Client: The target is an IclR-ED domain-containing protein from an unclassified Streptomyces: MSIPVGSRFPAYATAMGRVLLSGLDEDAFRAYLERVDLQPLTGHTVRDIEQLRAIITAAREERHCVADRELNQSLRAVAVPVHDRSGVPIAAADIAAGTGTRTLDELRAMVPHLRQCATGIETDLRLVSGP

The starting antibody Fv, numbered sequentially along each chain, is: VH: QVQLQQSGAELVRPGTSVKISCKASGYTFTDHTMGWVKQRPGHGLEWIGDIDPSDGETNYNEKFKGKATLTADTSSSTAYMQLSSLTSEDSAVYFCATRSMGLKYWGQGTTLTVSS VL: DIQMTQSSSSFSVSLGDRTTITCKASEDLWIFLAWFQQKPGNAPRLLISGITKLQTGVPSRFSGSGSGKDYTLSITSLQTEDVATYYCQQYNKGPFTFGGGTKLEIK

Backbone model:
Amino acid sequence: MSIPVGSRFPAYATAMGRVLLSGLDEDAFRAYLERVDLQPLTGHTVRDIEQLRAIITAAREERHCVADRELNQSLRAVAVPVHDRSGVPIAAADIAAGTGTRTLDELRAMVPHLRQCATGIETDLRLVSGP
Amino acid sequence: QVQLQQSGAELVRPGTSVKISCKASGYTFTDHTMGWVKQRPGHGLEWIGDIDPSDGETNYNEKFKGKATLTADTSSSTAYMQLSSLTSEDSAVYFCATRSMGLKYWGQGTTLTVSS
Amino acid sequence: DIQMTQSSSSFSVSLGDRTTITCKASEDLWIFLAWFQQKPGNAPRLLISGITKLQTGVPSRFSGSGSGKDYTLSITSLQTEDVATYYCQQYNKGPFTFGGGTKLEIK
């Protein structure tokens, strides 16, 4: 399963979105949590603001995040951050897969591979961005 | 000490159905997908499909759709595979195996013989 | 379907030798390649998943390697209990498929 290019998805329900939210400073993160409306997109979508805060806090510490059927009943994903020179997450690298193809454990096993990809992107960004 | 205990050997006639059981112990049954594999001499190993016991979601090898039906009973920690419209081609050893990162723990196998 | 080819159906090897078993996939498997050992009358035993991840309880003389379409199971210092048939399996795309097996025998 793939998601169409150019689609917009609620950040709270995607692995990529959660990684990007983990890069917000404390004030921006608090403001996000105060304004977000946690629409239940599936029976698995996070519904509790405290649960979401814990998920994103763990994503910051662990430097990856999974999302299991939270956007779509048939979709799982794992994402890792891509950092700028100062160590701030500015993008995310992710893999999404159908639930019939990948278990969560199999997606988590891809984290070292995704981190290698993310490191390559970070290196290229430093070369391209110059001073 | 994960164990998967399969039901015993079956000798059946063509055109009938059989239901093979796979009772799990030593782990939380709903934590892992249960896969099923067929082995015949000269035909190697074939993946039949799997079932996620937590929600009953199944995925089948297209070759076995209509032949195999996978179910799970969480109250007894038992997975089942029903094989229907049996022919001599269905004579084989059938295994259940847990899946998380590969097929980690396997049952002992159930030999099915379909005699003409 | 992804085809898995084990080019040798059997090897005869001496105790203590290093042995490699190869497996070729028709497509890139990323990390989703496993190796199994099977002895007559028994179920397959998972040795390695994720190309290189040795399973708990499997002796360290077993190792896996490879990338793209080409994968290798290595056994250093072969022992009598290693006489078995070895299968590779891809679990990248359904239907998940196995190689035809490679039987190790003692000279």

Consultant: All structures and binding outcomes here are computational predictions, not measurements.

Client: Does the antibody bind the target better with VH Thr33Ser?

Consultant: No, it is predicted to bind about the same. In CDR-H1, Thr33 only grazes target Thr103, and serine makes no lasting contact, so the lost methyl group probably contributes little. Threonine stays.

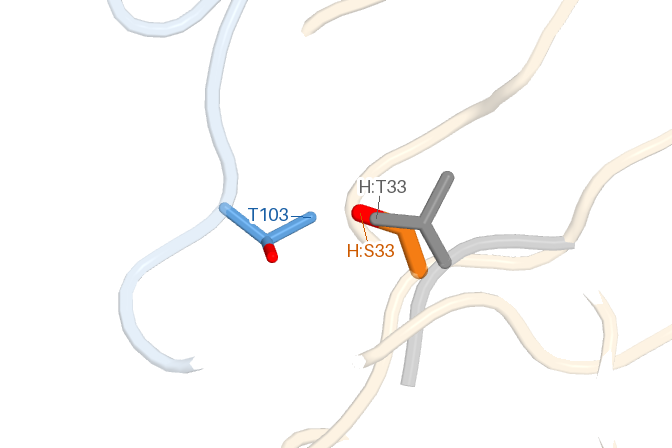
VH Thr33Ser beside target Thr103, with the old side chain gray, the new one orange and target residues blue. Only one of the repeated predictions is pictured each time, with dashes for its possible hydrogen bonds; the text counts only contacts that most of the models share.

Client: Is the VL Trp30Phe variant a weaker or stronger partner for the target?

Consultant: Stronger, the prediction suggests. Either ring at this CDR-L1 position rests against target Met110 and His113. Elsewhere, VH Asp55 gains a hydrogen bond to target Gln73, while VL Ile31 loses contact with target Met110. The smaller ring may fit more comfortably, though the contacts don't settle why. This variant becomes the parent sequence.

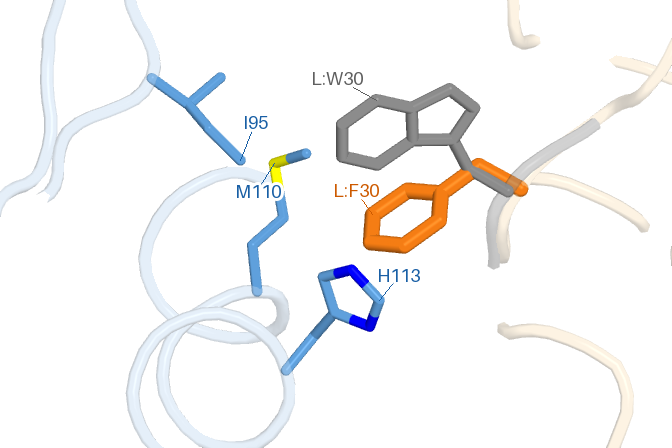
VL Trp30Phe with target Ile95, Met110 and His113.

Client: With VH Asp52Ile, is binding tightened or loosened?

Consultant: Tightened, by the look of the model. In CDR-H2, Asp52 forms salt bridges with target Arg69 and Arg76; isoleucine gives up both and packs against target Thr99. Burying a charge means stripping away its water, so those bridges may be worth less than a nonpolar contact here. Ile52 is carried forward, and with it VH Asp55 gains a hydrogen bond to target His44.

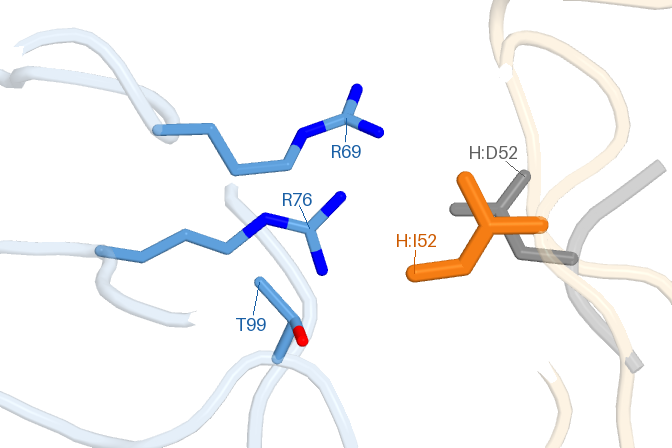
VH Asp52Ile with target Arg69, Arg76 and Thr99.

Client: Is the VL Tyr91Phe variant worse at binding than the parent sequence?

Consultant: No, it's predicted to be better. Both residues at this CDR-L3 position lie against target Glu106 and hydrogen-bond through their backbone to target Arg102. The unchanged contacts don't explain the gain, though tyrosine's hydroxyl may be buried without a good partner. Phe91 is kept.

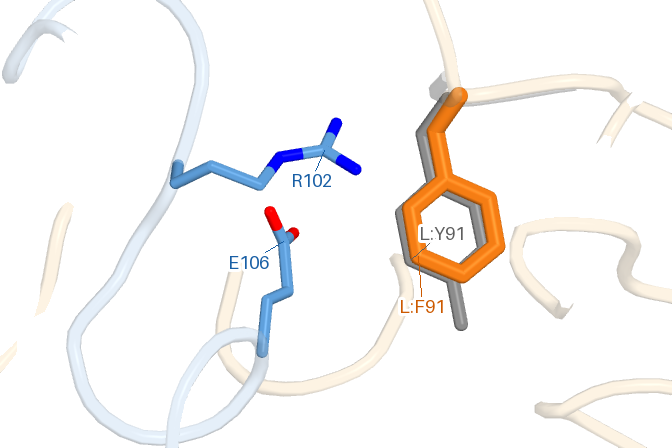
VL Tyr91Phe with target Arg102 and Glu106.

Client: Tighter or looser binding after VH Thr33Glu/Ser100Pro together with VL Gly94Ser/Phe96His?

Consultant: Tighter, as modelled. VH Glu33 forms a salt bridge with target Arg76 and packs against target Thr103, which threonine only brushes. In CDR-H3, Pro100 retains serine's backbone hydrogen bond to target Thr103 and its contact with target Asp105, and may stiffen the loop.

In CDR-L3, neither residue at 94 engages the target steadily, and His96 loses phenylalanine's faint contacts with target Gly100, Thr101 and Arg102. VH Asn59 also stops packing against target Gly100, and VH Arg99 loses its hydrogen bond to the backbone of target Thr101. The new salt bridge is a plausible contributor, but no single substitution can take the credit. All four enter the parent sequence.

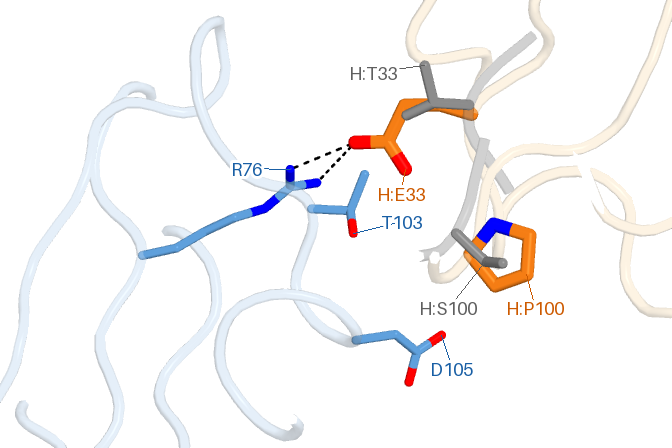
VH Thr33Glu/Ser100Pro with target Arg76, Thr103 and Asp105.

Client: Does the antibody bind better with VL Phe32Ser?

Consultant: No, predicted binding is far worse. The CDR-L1 phenylalanine lies against target Arg102, Glu106 and Met110, and with serine the antibody cannot be placed reliably. A small polar group probably cannot replace a ring that covers methionine and the carbon stretches of two charged side chains. Phe32 stays.

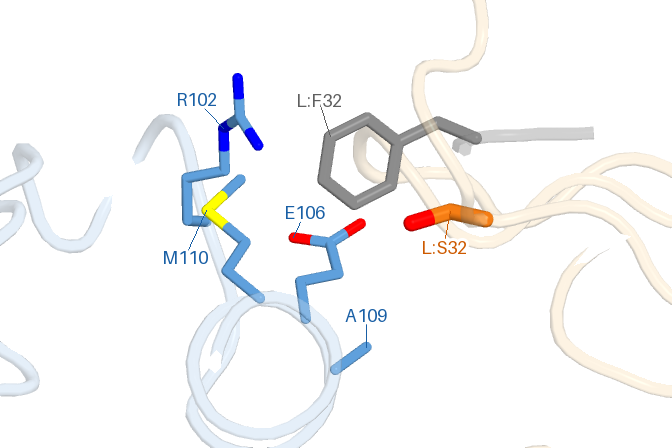
VL Phe32Ser with target Arg102, Glu106, Ala109 and Met110.

Client: Is the VL Phe91Leu variant a weaker or stronger partner?

Consultant: Weaker, it appears from the model. Leucine preserves the backbone hydrogen bond to target Arg102 but loses the packing against target Glu106. VH Pro100 also loses its contacts with target Thr103 and Asp105, as does VH Met101 with target Ala109. A flat ring may both cover the glutamate and support CDR-H3, so the parent sequence keeps phenylalanine.

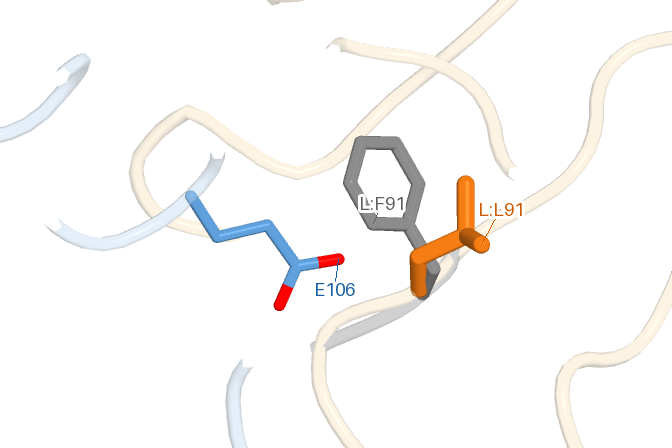
VL Phe91Leu with target Glu106.

Client: With VH Ile52Val, is binding tightened or loosened?

Consultant: Loosened, going by the prediction. In this background, either residue only skims target Arg69, Arg76 and Thr99. With valine, VH Asp55 loses its hydrogen bond to target His44, although VH Asn59, VH Arg99 and VL Ile31 regain the contacts they lost earlier. Isoleucine's extra carbon may help position the loop, but these mixed changes give no clear explanation. Ile52 remains.

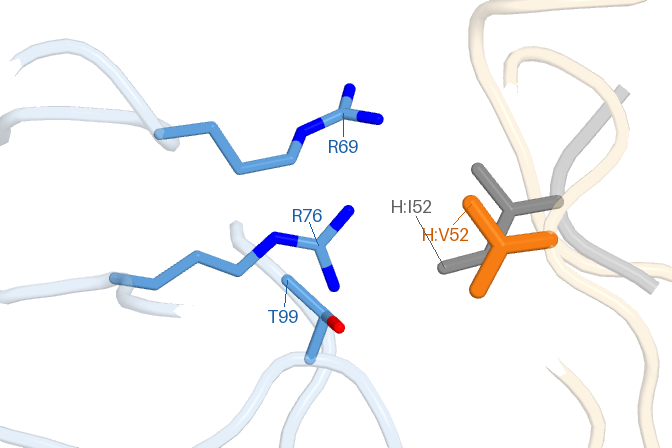
VH Ile52Val with target Arg69, Arg76 and Thr99.

Client: Is the VH His32Lys variant worse at binding than the parent sequence?

Consultant: Yes, it's predicted to be worse. The CDR-H1 histidine hardly reaches target Asp105, whereas lysine forms a salt bridge with it, so the contacts alone don't account for the result. Immobilizing a flexible, well-hydrated lysine may cost more than the bridge returns. Histidine stays.

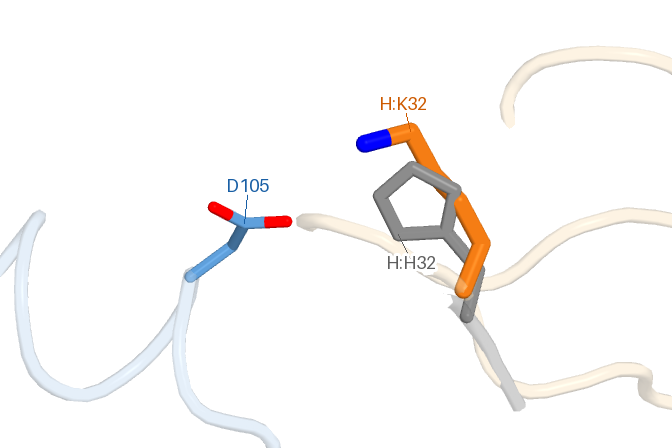
VH His32Lys with target Asp105.

Client: Tighter or looser binding after VL Asn92Leu?

Consultant: Far looser, by prediction. In CDR-L3, Asn92 hydrogen-bonds through its backbone to target Arg102, and the leucine variant yields no trustworthy arrangement of the complex. Leucine has the same backbone atoms, so that bond alone is no explanation. Perhaps asparagine helps shape the loop, or leucine is unwelcome beside the arginine. Asn92 is retained.

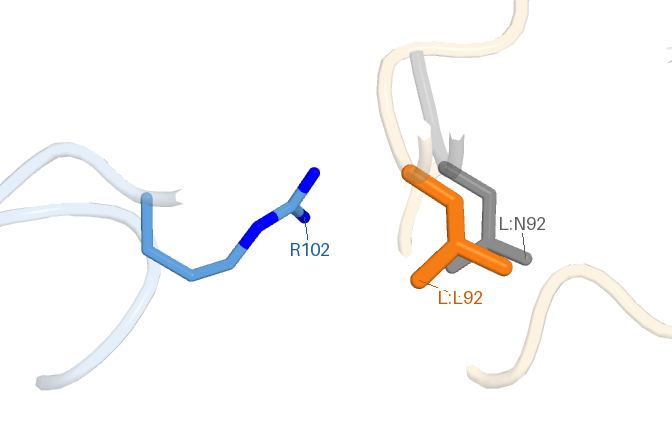
VL Asn92Leu, laid onto the parent's pose, with target Arg102.

Client: Does the antibody bind better with VH Glu33Leu?

Consultant: No, it is expected to bind much worse. Leucine loses the salt bridge to target Arg76 and makes only glancing contact with target Thr99 and Thr103. VH Asp55 lets go of target His44 and VH Pro100 of target Asp105, though VH Arg99 recovers its bond to target Thr101. This suggests that glutamate's charge matters here, without showing how much of the earlier combined gain it supplies. Glu33 stays.

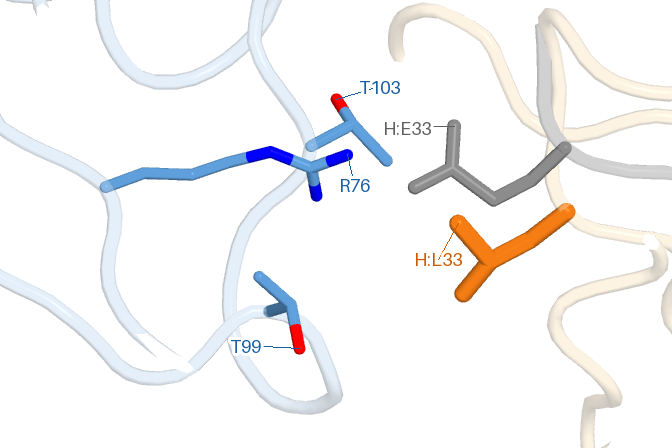
VH Glu33Leu with target Arg76, Thr99 and Thr103.

Client: Is the VL Ile31Gly variant a weaker or stronger partner?

Consultant: Much weaker, according to the model. In CDR-L1, Ile31 sits against target Ala109, and with glycine no dependable binding position emerges. Removing the side chain probably sacrifices that nonpolar contact, and may also loosen the loop carrying VL Phe30 and Phe32. Isoleucine is kept.

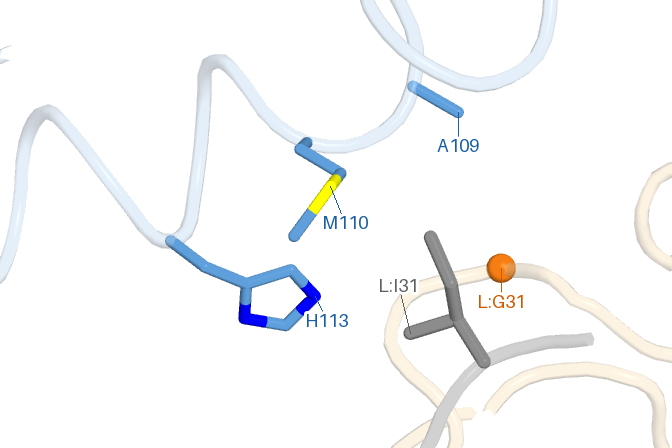
VL Ile31Gly with target Ala109, Met110 and His113.

Client: With VH Arg99Ser, is binding tightened or loosened?

Consultant: Greatly loosened, as computed. In CDR-H3, Arg99 forms a salt bridge with target Glu106 and rests on target Thr103; the serine variant's placement is too uncertain to read contacts from. Arginine also sits near the like charge of target Arg102, but its reach and pairing seem to outweigh any repulsion. It stays.

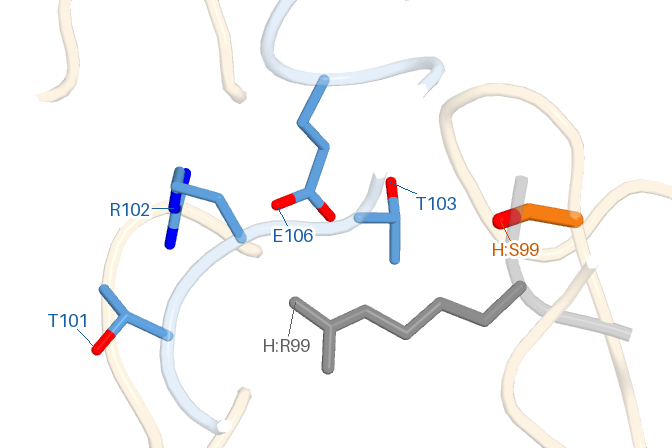
VH Arg99Ser, laid onto the parent's pose, with target Thr101, Arg102, Thr103 and Glu106.

Client: Is the VH Ser54Thr variant worse at binding than the parent sequence?

Consultant: No, they're predicted to be comparable. Both residues at this CDR-H2 position hydrogen-bond to target Arg69, and the added methyl group seems neither to help nor to interfere. The parent sequence keeps serine.

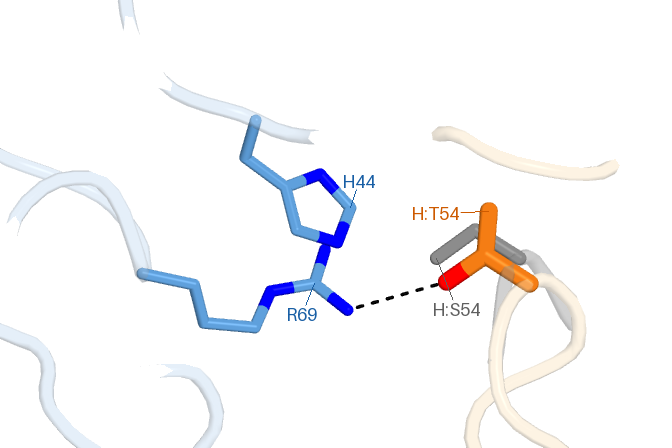
VH Ser54Thr with target His44 and Arg69.

Client: Tighter or looser binding after VH Glu33Leu/Pro100Glu/Met101Phe together with VL Phe91Tyr?

Consultant: Far looser, in the prediction. In the parent sequence, VH Glu33 pairs with target Arg76, VH Pro100 meets target Thr103 and Asp105, VH Met101 lies against target Glu106 and Ala109, and VL Phe91 also covers that glutamate. The variant has no reliable bound structure to compare. VH Leu33 and VL Tyr91 each fare worse in single comparisons, and VH Glu100 might repel target Asp105, but the blame cannot be apportioned. None is adopted.

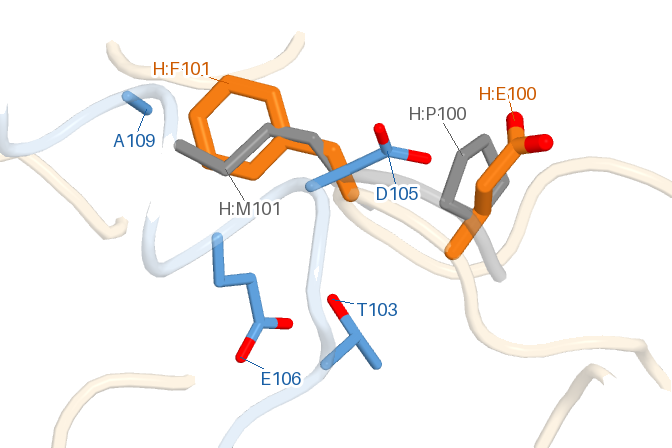
VH Pro100Glu/Met101Phe with target Thr103, Asp105, Glu106 and Ala109.

Client: Which design comes out best overall?

Consultant: The one carrying VH Thr33Glu/Asp52Ile/Ser100Pro and VL Trp30Phe/Tyr91Phe/Gly94Ser/Phe96His. It is predicted to bind far better than the starting antibody, and its interface is modelled with confidence.

Its sequence is: VH: QVQLQQSGAELVRPGTSVKISCKASGYTFTDHEMGWVKQRPGHGLEWIGDIIPSDGETNYNEKFKGKATLTADTSSSTAYMQLSSLTSEDSAVYFCATRPMGLKYWGQGTTLTVSS VL: DIQMTQSSSSFSVSLGDRTTITCKASEDLFIFLAWFQQKPGNAPRLLISGITKLQTGVPSRFSGSGSGKDYTLSITSLQTEDVATYYCQQFNKSPHTFGGGTKLEIK

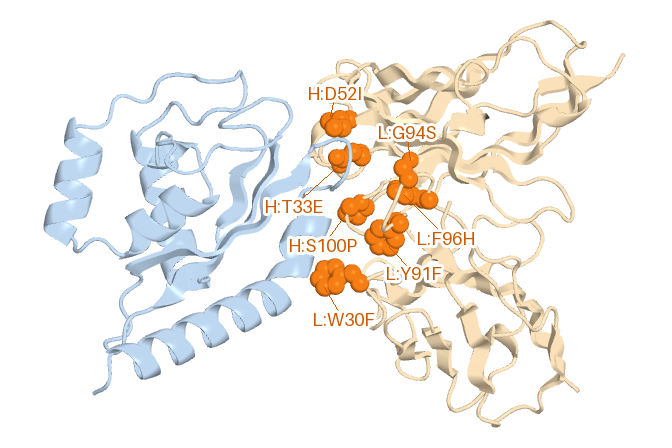
The whole final complex, with the target pale blue, the antibody pale orange and side chains that differ from the start as orange spheres.

Client: What does this target want from a binder?

Consultant: The predictions favor nonpolar cover over the target helix bearing Glu106, Ala109, Met110 and His113. That means phenylalanine at VL 30, 32 and 91 and isoleucine at VL 31, with VH Met101 alongside. They also favor asparagine at VL 92, whose backbone joins that of VL 91 in holding target Arg102.

Charge is favored in particular places: VH Arg99 opposite target Glu106, and VH Glu33 opposite target Arg76. At VH 52, isoleucine beats both aspartate and valine, while VH 54 accepts serine or threonine beside target Arg69. The modelled interface also uses VH Asp55 against target His44 and Arg69, VH Glu57 and Asn59 along target Thr99 and Gly100, and VH Pro100 against target Thr103 and Asp105, though no variant isolates their worth.

The predictions argue against stripping down the side chains at VL 31, VL 32 or VH 99, and against leucine at VH 33, VL 91 or VL 92. Nor do they reward every salt bridge: VH Asp52 and VH Lys32 both make them, yet each is predicted to bind less well than a residue that makes none.